The target was metallo-beta-lactamase L1, a bacterial enzyme that hydrolyzes beta-lactam antibiotics.

Target sequence: MPQDIVTINLGGINCYLVKSTVGCILIDTGISTKRFKLEKELERVGCKTEDVNLIVLTHGDHDHAGNCQYLNKKYGIKIAMHNGDSGMVERGDMNWNRKANPDKISILFKMISFLFGRSIKFDTFKPDMYIEDGYDFSVHGVDAKVVHIPGHSMGSIGILTTDGDFICGDLLINIGKPSLHFAISDINEANSSVEKLKPLEIKTVYPGHGKPFQMELFIKKYPCPCDSIKM

Starting binder, a 74-residue minibinder: SEEEKAEQIFQLLLFVRDKMPGFGLEGLTRESFEEFRRKHPEKYDILVSNFNELVDYLEERGFDVPEEKKKAFR

Folding the sequences together gives this model.
């Protein structure tokens, strides 16, 4: 069955709703300060919050996982993520299981995030499900699979639909132009993850930040993905 | 002047906060920035030393960083 990807933009942080015949799967939840807007947008696009069958996290950063505890407690919605990031959300520690990155810009963003990001309380939770590379969402009524794409974080995943739509979390962003994310835990893993994506016939990339873009054009412009950061 | 550089760094960080929400700058205020400068002068010096590289990074990605936000480092 055809399925739709609906973008819910929460002040520059994207959540995605994959609508199927059996309900809705919500991919990422935004930051906790945008909780009201998230629920308003779900209603606006025709998927009441209580009808969300599953929350799938692309990764464990607080700007993507920030409403999981609320949604789980209020509506009983189960939360799935890769175990490589589970400690981030269980401990409220966004550096859990992350490598030091020698890239100058990544170091600058890490330093800034540490200094200025602590004013936002993260509501911790334990995920209900751990999903890995190749997990098939057909049991949830969605024709999509998990692709493990570490680099931004160890437990970063994307969701690839049979239509060639790829929700990539923060492996790739489109702020100004398509590129690798500025804050990279491991540049070698991020590059390897992009190489892993090339044979998957991805058409449209739906990033965690910014507008969708064509994968083919990104690959042609940046045969080495690291050049997309341009230092 | 040192005050002019501090102001331009603060304004650049506000620009990043506005254009790149969720990258850990949600707690940035005038007060938190000045406290950062006072408590962590060594980390502040890293921002000073890399200001132009951060501006170049943003402009290469299509962000138009206003001239008034970068004058003190010229």
């Amino acid at each position: 069955m055809p399925q739709d990807i609906v973008t819910i933009n929460l002040g520059g942080i994207n959540c995605y709703l994959v609508k199927s015949t059996v309900g809705c799967i919500l991919i990422d939840t935004g930051i906790s300060t945008k909780r009201f807007k998230l629920e308003k947008e779900l209603e606006r696009v025709g998927c009441k919050t209580e009808d969300v069958n599953l929350i799938v996290l692309t990764h464990g950063d607080h700007d993507h996982a920030g409403n999981c505890q609320y949604l789980n407690k209020k509506y009983g919605i189960k939360i799935a993520m890769h175990n490589g990031d589970s400690g981030m959300v269980e401990r409220g520690d966004m550096n859990w299981n992350r490598k030091a990155n020698p890239d100058k810009i990544s170091i600058l963003f890490k330093m800034i995030s540490f200094l200025f990001g602590r004013s936002i309380k993260f509501d911790t939770f334990k995920p209900d499900m751990y999903i890995e590379d190749g997990y098939d969402f057909s049991v949830h009524g969605v024709d999509a699979k998990v692709v493990h794409i570490p680099g931004h974080s160890m437990g970063s995943i994307g969701i690839l639909t049979t239509d060639g739509d790829f929700i990539c979390g923060d492996l790739l962003i489109n702020i100004g132009k398509p590129s690798l994310h500025f804050a990279i835990s491991d540049i070698n893993e991020a590059n390897s993850s992009v190489e892993k994506l090339k044979p998957l016939e991805i058409k449209t990339v739906y990033p965690g930040h910014g507008k969708p873009f064509q994968m083919e054009l990104f690959i042609k412009k940046y045969p080495c993905p690291c050049d997309s950061i341009k230092m | 002047s040192e005050e002019e550089k501090a102001e331009q760094i603060f304004q650049l960080l506000l620009f990043v906060r506005d254009k790149m929400p969720g990258f850990g700058l949600e707690g940035l205020t005038r007060e938190s920035f000045e406290e950062f400068r006072r408590k962590h002068p060594e980390k502040y010096d890293i921002l000073v030393s890399n200001f132009n590289e951060l501006v170049d990074y943003l402009e290469e990605r299509g962000f138009d960083v206003p001239e008034e936000k970068k004058k003190a480092f010229r």

The site comprised a largely hydrophobic helical stretch of the target, K104 to F116, and neighboring loops bearing G11, I175, K177, F182 and H209. Binder L13 in the first helix and L25 in the following loop lay against target I112 and F116, while binder M20 and F23 reached target I175 and F182. The binder's third helix ran along the helical stretch. All structures and binding outcomes described here were predicted by computation, and none came from an experiment. Each step was compared with the reference, the best design up to that point.

The first step, G22K+K43I+E53D, was computed to be unfavorable. Binder K43 had rested on target M111 and L115, whereas G22 only grazed target I13 and D63, and E53 scarcely reached target K104. The variant could not be placed reliably on the target, so its contacts offered no explanation. The starting design remained the reference.

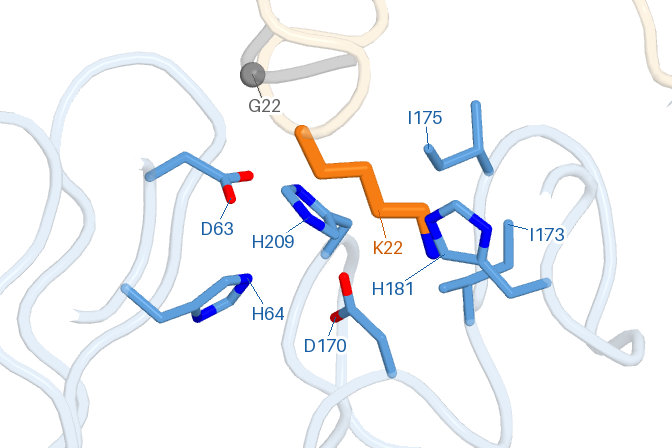
G22K overlaid on the reference pose near target D63, D170 and H209, with the old side chain in gray, the new in orange and target residues in blue. Only one of the repeated predictions is pictured each time, with dashes for its possible hydrogen bonds; some don't hold up in repeat predictions, and the text doesn't count them.

G22M+F36T+K43R was computed to be strongly favorable. Where glycine had offered no side chain, binder M22 packed against target F182 and H209. Binder T36 and R43 kept their predecessors' partners, and the backbone hydrogen bond of binder G24 moved from target G117 to R118. Covering aromatic surface with a flexible, nonpolar methionine was a plausible source of the gain, although no mutation was tested alone. All three were carried forward.

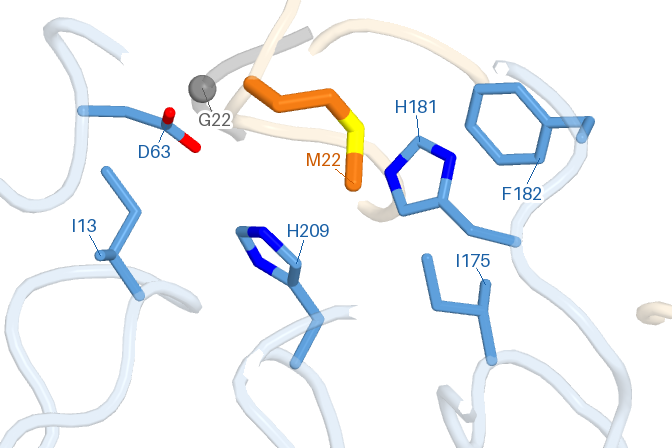
G22M beside target I175, F182 and H209.

Against this new reference, L13Y+L25M+R43T was predicted to be strongly unfavorable. Both binder leucines had touched target I112 and F116, but Y13 and M25 reached only I112. Binder M20 also lost target F109 and F182, while T43 still met target M111 and L115. The pattern suggested a poorer hydrophobic fit around the target helix.

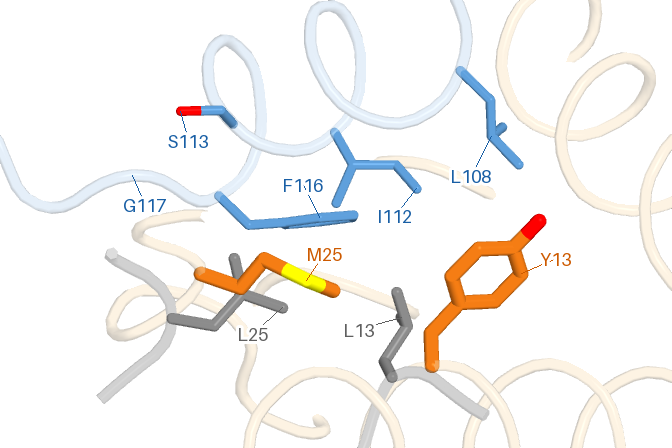
L25M and L13Y near target I112 and F116.

E26Q+F33Q+R61H also came out as highly unfavorable in the calculation, with no dependable binding geometry. In the reference, binder E26 formed a salt bridge with target R118, F33 lay on target F116, and R61 hydrogen-bonded to target S179 and the I175 backbone. The mutations removed a negative charge, an aromatic ring and a long hydrogen-bond donor, any of which could have mattered.

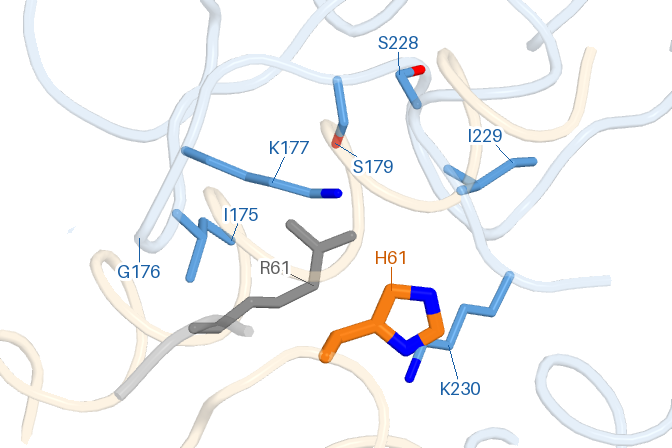
R61H overlaid on the reference pose near target I175, K177 and S179.

For L13A+P21S+E53Y, the computed effect was strongly unfavorable. Binder A13 lost target F116 and only brushed I112. S21 exchanged proline's packing on target G11 and G12 for a hydrogen bond to the G11 backbone and contact with I13. Binder Y53 replaced a salt bridge to target K104 with packing on K104, I105, L108 and M231. Losses at binder position 13 or 21 may have outweighed that broader contact.

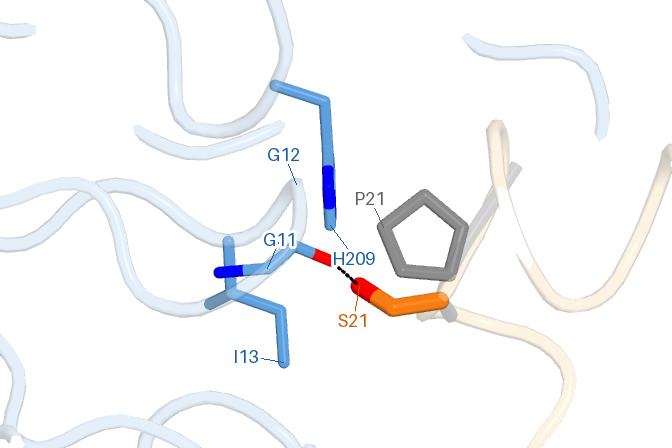
P21S beside target G11, G12 and I13.

The step M20L+T36F+E53D was modelled as unfavorable. Binder L20 touched target I175 instead of F109 and F182, and D53 preserved the salt bridge to target K104. F36 kept threonine's partners, but binder F33 and H40 lost target F116 and L115, respectively. Branched leucine may have fitted the aromatic surface less well than methionine, or the larger residue 36 may have displaced its neighbors.

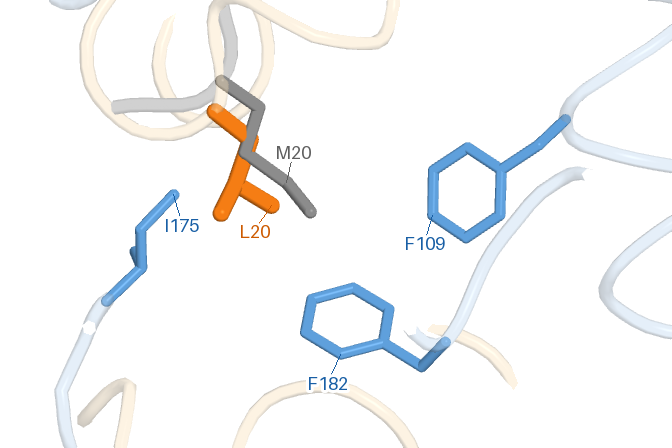
M20L among target F109, I175 and F182.

A strongly unfavorable prediction followed for P21R+F33L+Y57F. Binder P21 had sat against target G11 and G12, F33 against target F116, and Y57 against target I105, F109 and F182. No trustworthy pose emerged, leaving the cause open, although replacing a compact, rigid proline with arginine could have disturbed the binder loop.

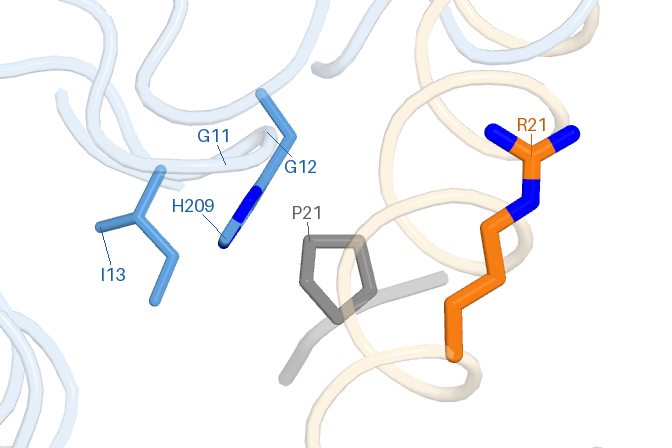
P21R overlaid on the reference pose near target G11, G12 and H209.

T36Y+E53Y+E60D was likewise computed to be highly unfavorable. The reference had placed binder T36 on target L115 and F116, with salt bridges from E53 to target K104 and from E60 to target K177 and K230. The variant's placement was too uncertain to show which of these survived.

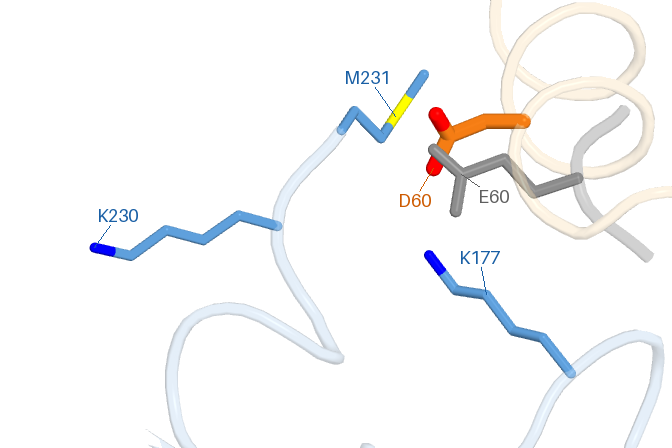
E60D near target K177, K230 and M231.

E53Y+E60D+A72P was computed to be favorable, and all three mutations entered the reference. Binder Y53 gave up the salt bridge but spread over target K104, I105, L108 and M231, whose nonpolar portions suit an aromatic ring. The shorter D60 kept the bridge to target K177, lost K230 and touched M231. Binder residue 72 made no persistent contact before or after. The contrast with the preceding step suggested that T36Y had been harmful, though an indirect benefit from A72P could not be excluded.

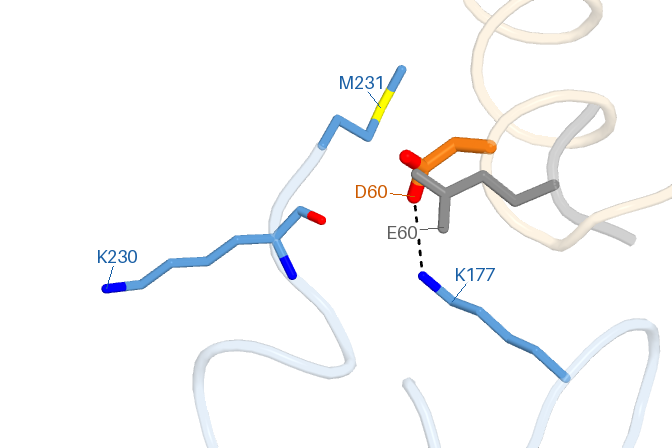
E60D with target K177, K230 and M231.

Relative to the updated reference, L13V+M22D+R43L was strongly unfavorable by computation. Binder V13 lost target I112, while L43 retained target M111, F114 and L115. Binder M22 had lain on target I175 and H209. Its replacement hydrogen-bonded to target H181 and H209 but brought a negative charge close to target D63 and D170. Repulsion and thinner packing probably outweighed the new hydrogen bonds.

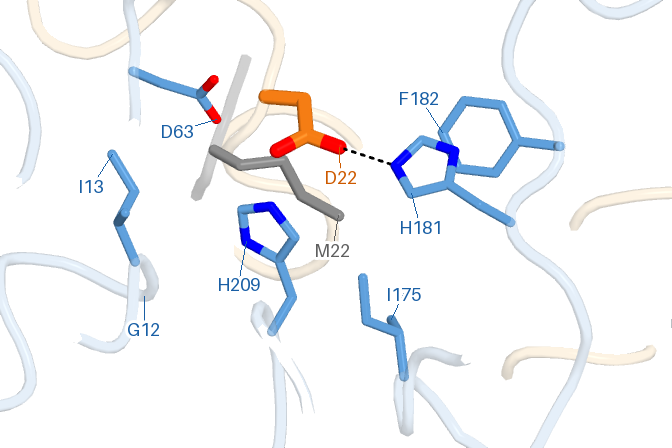
M22D near target D63, H181 and H209.

The calculation rated G24Y+Y53W+F63M highly unfavorable. Binder G24 had only skimmed the target, whereas Y24 packed on target I31 and D63 and hydrogen-bonded to D63 and the R118 backbone. W53 reached no partner beyond those of tyrosine, M63 lost target G176, and binder Y57 lost target F109. The contacts did not clearly explain so large a decline; the loop may have depended on glycine's backbone freedom.

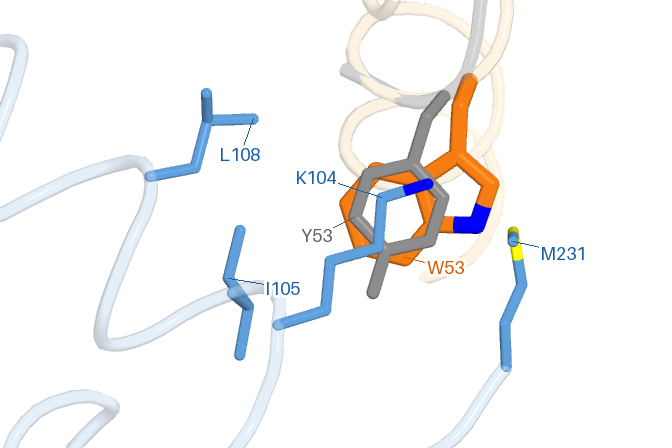
Y53W against target K104, I105, L108 and M231.

L13I+M20L+F23K gave a strongly unfavorable computed result. Binder F23 had packed on target F109 and F182, but K23 lay against target D61, D63 and M94, forming a salt bridge with D61. Binder L20 lost target I175, and M22 lost target I175 and H209, while binder I13 kept leucine's partners. The new charge pair apparently did not compensate for the rearranged hydrophobic packing of the loop.

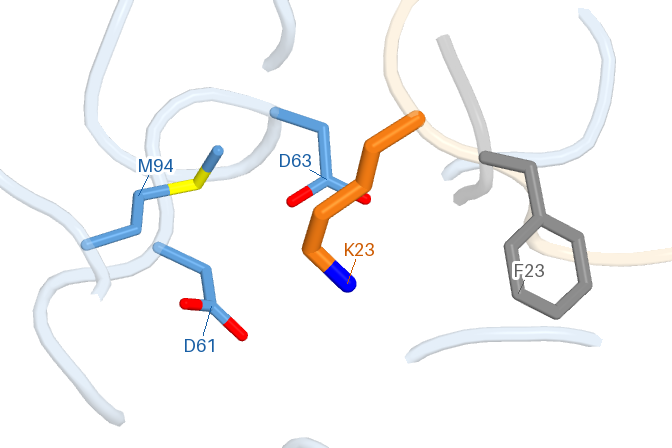
F23K near target D61, D63 and M94, with the earlier binder overlaid on the new pose.

With E26W+D60Y+F63S, the prediction was again highly unfavorable. Binder W26 traded salt bridges to target K34 and R118 for packing on I31 and D63. Y60 packed and hydrogen-bonded around target K177 and K230 but could not form a salt bridge, and binder S63 let go of target I175 and G176. Lost charge pairing and lost nonpolar cover were both plausible causes.

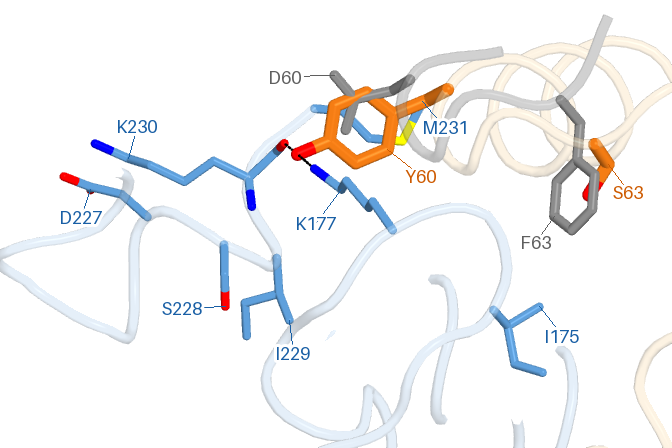
D60Y and F63S near target I175, K177, K230 and M231.

L25R+R43Q+Y57F was computed to be unfavorable. Binder R25 made no lasting contact where leucine had covered target I112 and F116, and Q43 kept target M111 but lost F114 and L115. Binder F57 retained tyrosine's partners and added target F182. Although binder V16 and R17 moved onto target F116, binder L13 left it, so disrupted packing along the target helix seemed the likelier cost.

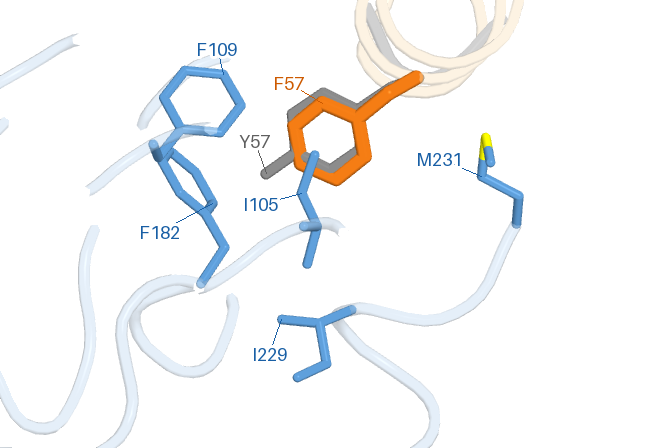
Y57F among target I105, F109, F182 and M231.

Modelling found L13K+F23Y+R43W strongly unfavorable and yielded no reliable complex. Binder L13 had contacted target I112 and F116, F23 target F109 and F182, and R43 target M111, F114 and L115. Burying a charge or a hydroxyl against nonpolar surface is generally costly, but neither that nor the bulk of tryptophan could be singled out.

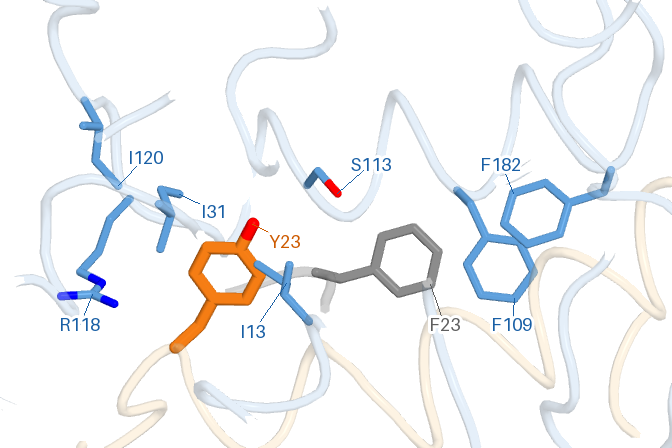
F23Y overlaid on the reference pose near target F109, S113 and F182.

L13N+F23H+L25I was predicted to be highly unfavorable. Binder N13 kept only target I112, H23 left target F109 and F182 for D61, and I25 shifted from target I112 and F116 to S113. Binder T36 and H40 also lost their packing on target L115. Together, the mutations appeared to loosen the hydrophobic center of the interface.

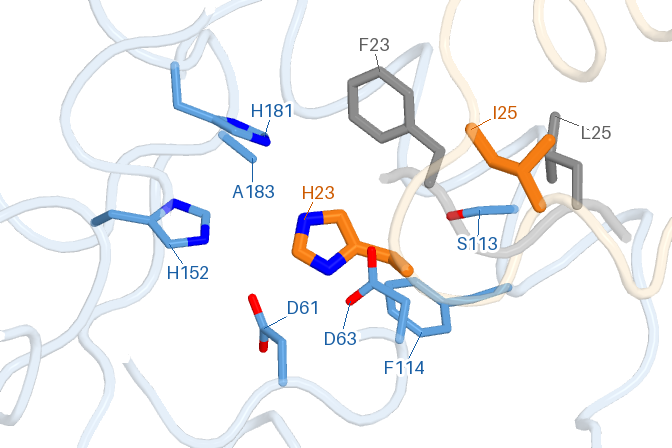
F23H and L25I near target D61, D63 and S113, with the earlier binder overlaid on the new pose.

The best design overall came from the ninth step and carried G22M+F36T+K43R+E53Y+E60D+A72P. It was computed to be far more favorable than the start, and its interface was predicted with confidence.

Final sequence: SEEEKAEQIFQLLLFVRDKMPMFGLEGLTRESFEETRRKHPERYDILVSNFNYLVDYLEDRGFDVPEEKKKPFR

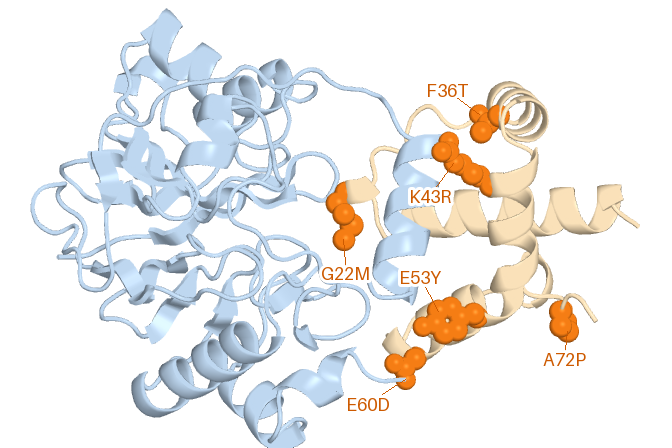
The whole final complex, with the target in pale blue, the binder in pale orange and side chains that differ from the start as orange spheres.

The predictions favored a binder that wrapped the target's helical stretch in nonpolar side chains. Binder L13, L25 and L47 covered target I112 and F116, supported at F116 by binder L28 and F33. In the binder loop, M20, M22 and F23 supplied flexible or aromatic hydrophobic groups to the surface formed by target F109, I175, F182 and H209. The favored combinations also had a small threonine at binder position 36, a long arginine at 43 along target M111 and L115, and a tyrosine at 53 over target I105 and L108. Around this core, acidic binder residues paired with basic ones, E26 with target K34 and R118 and D60 with target K177, while binder R61 hydrogen-bonded to target S179 and the nearby backbone.

The predictions disfavored every variant that replaced binder L13, M20, P21, F23 or L25, even conservatively. They also argued against a charge at binder position 22, an aromatic ring at 24 or 36, and removal of the acids at 26 and 60. Because mutations were always made together, these preferences remained inferences, but added polar contacts repeatedly failed to make up for lost hydrophobic packing in the computed outcomes.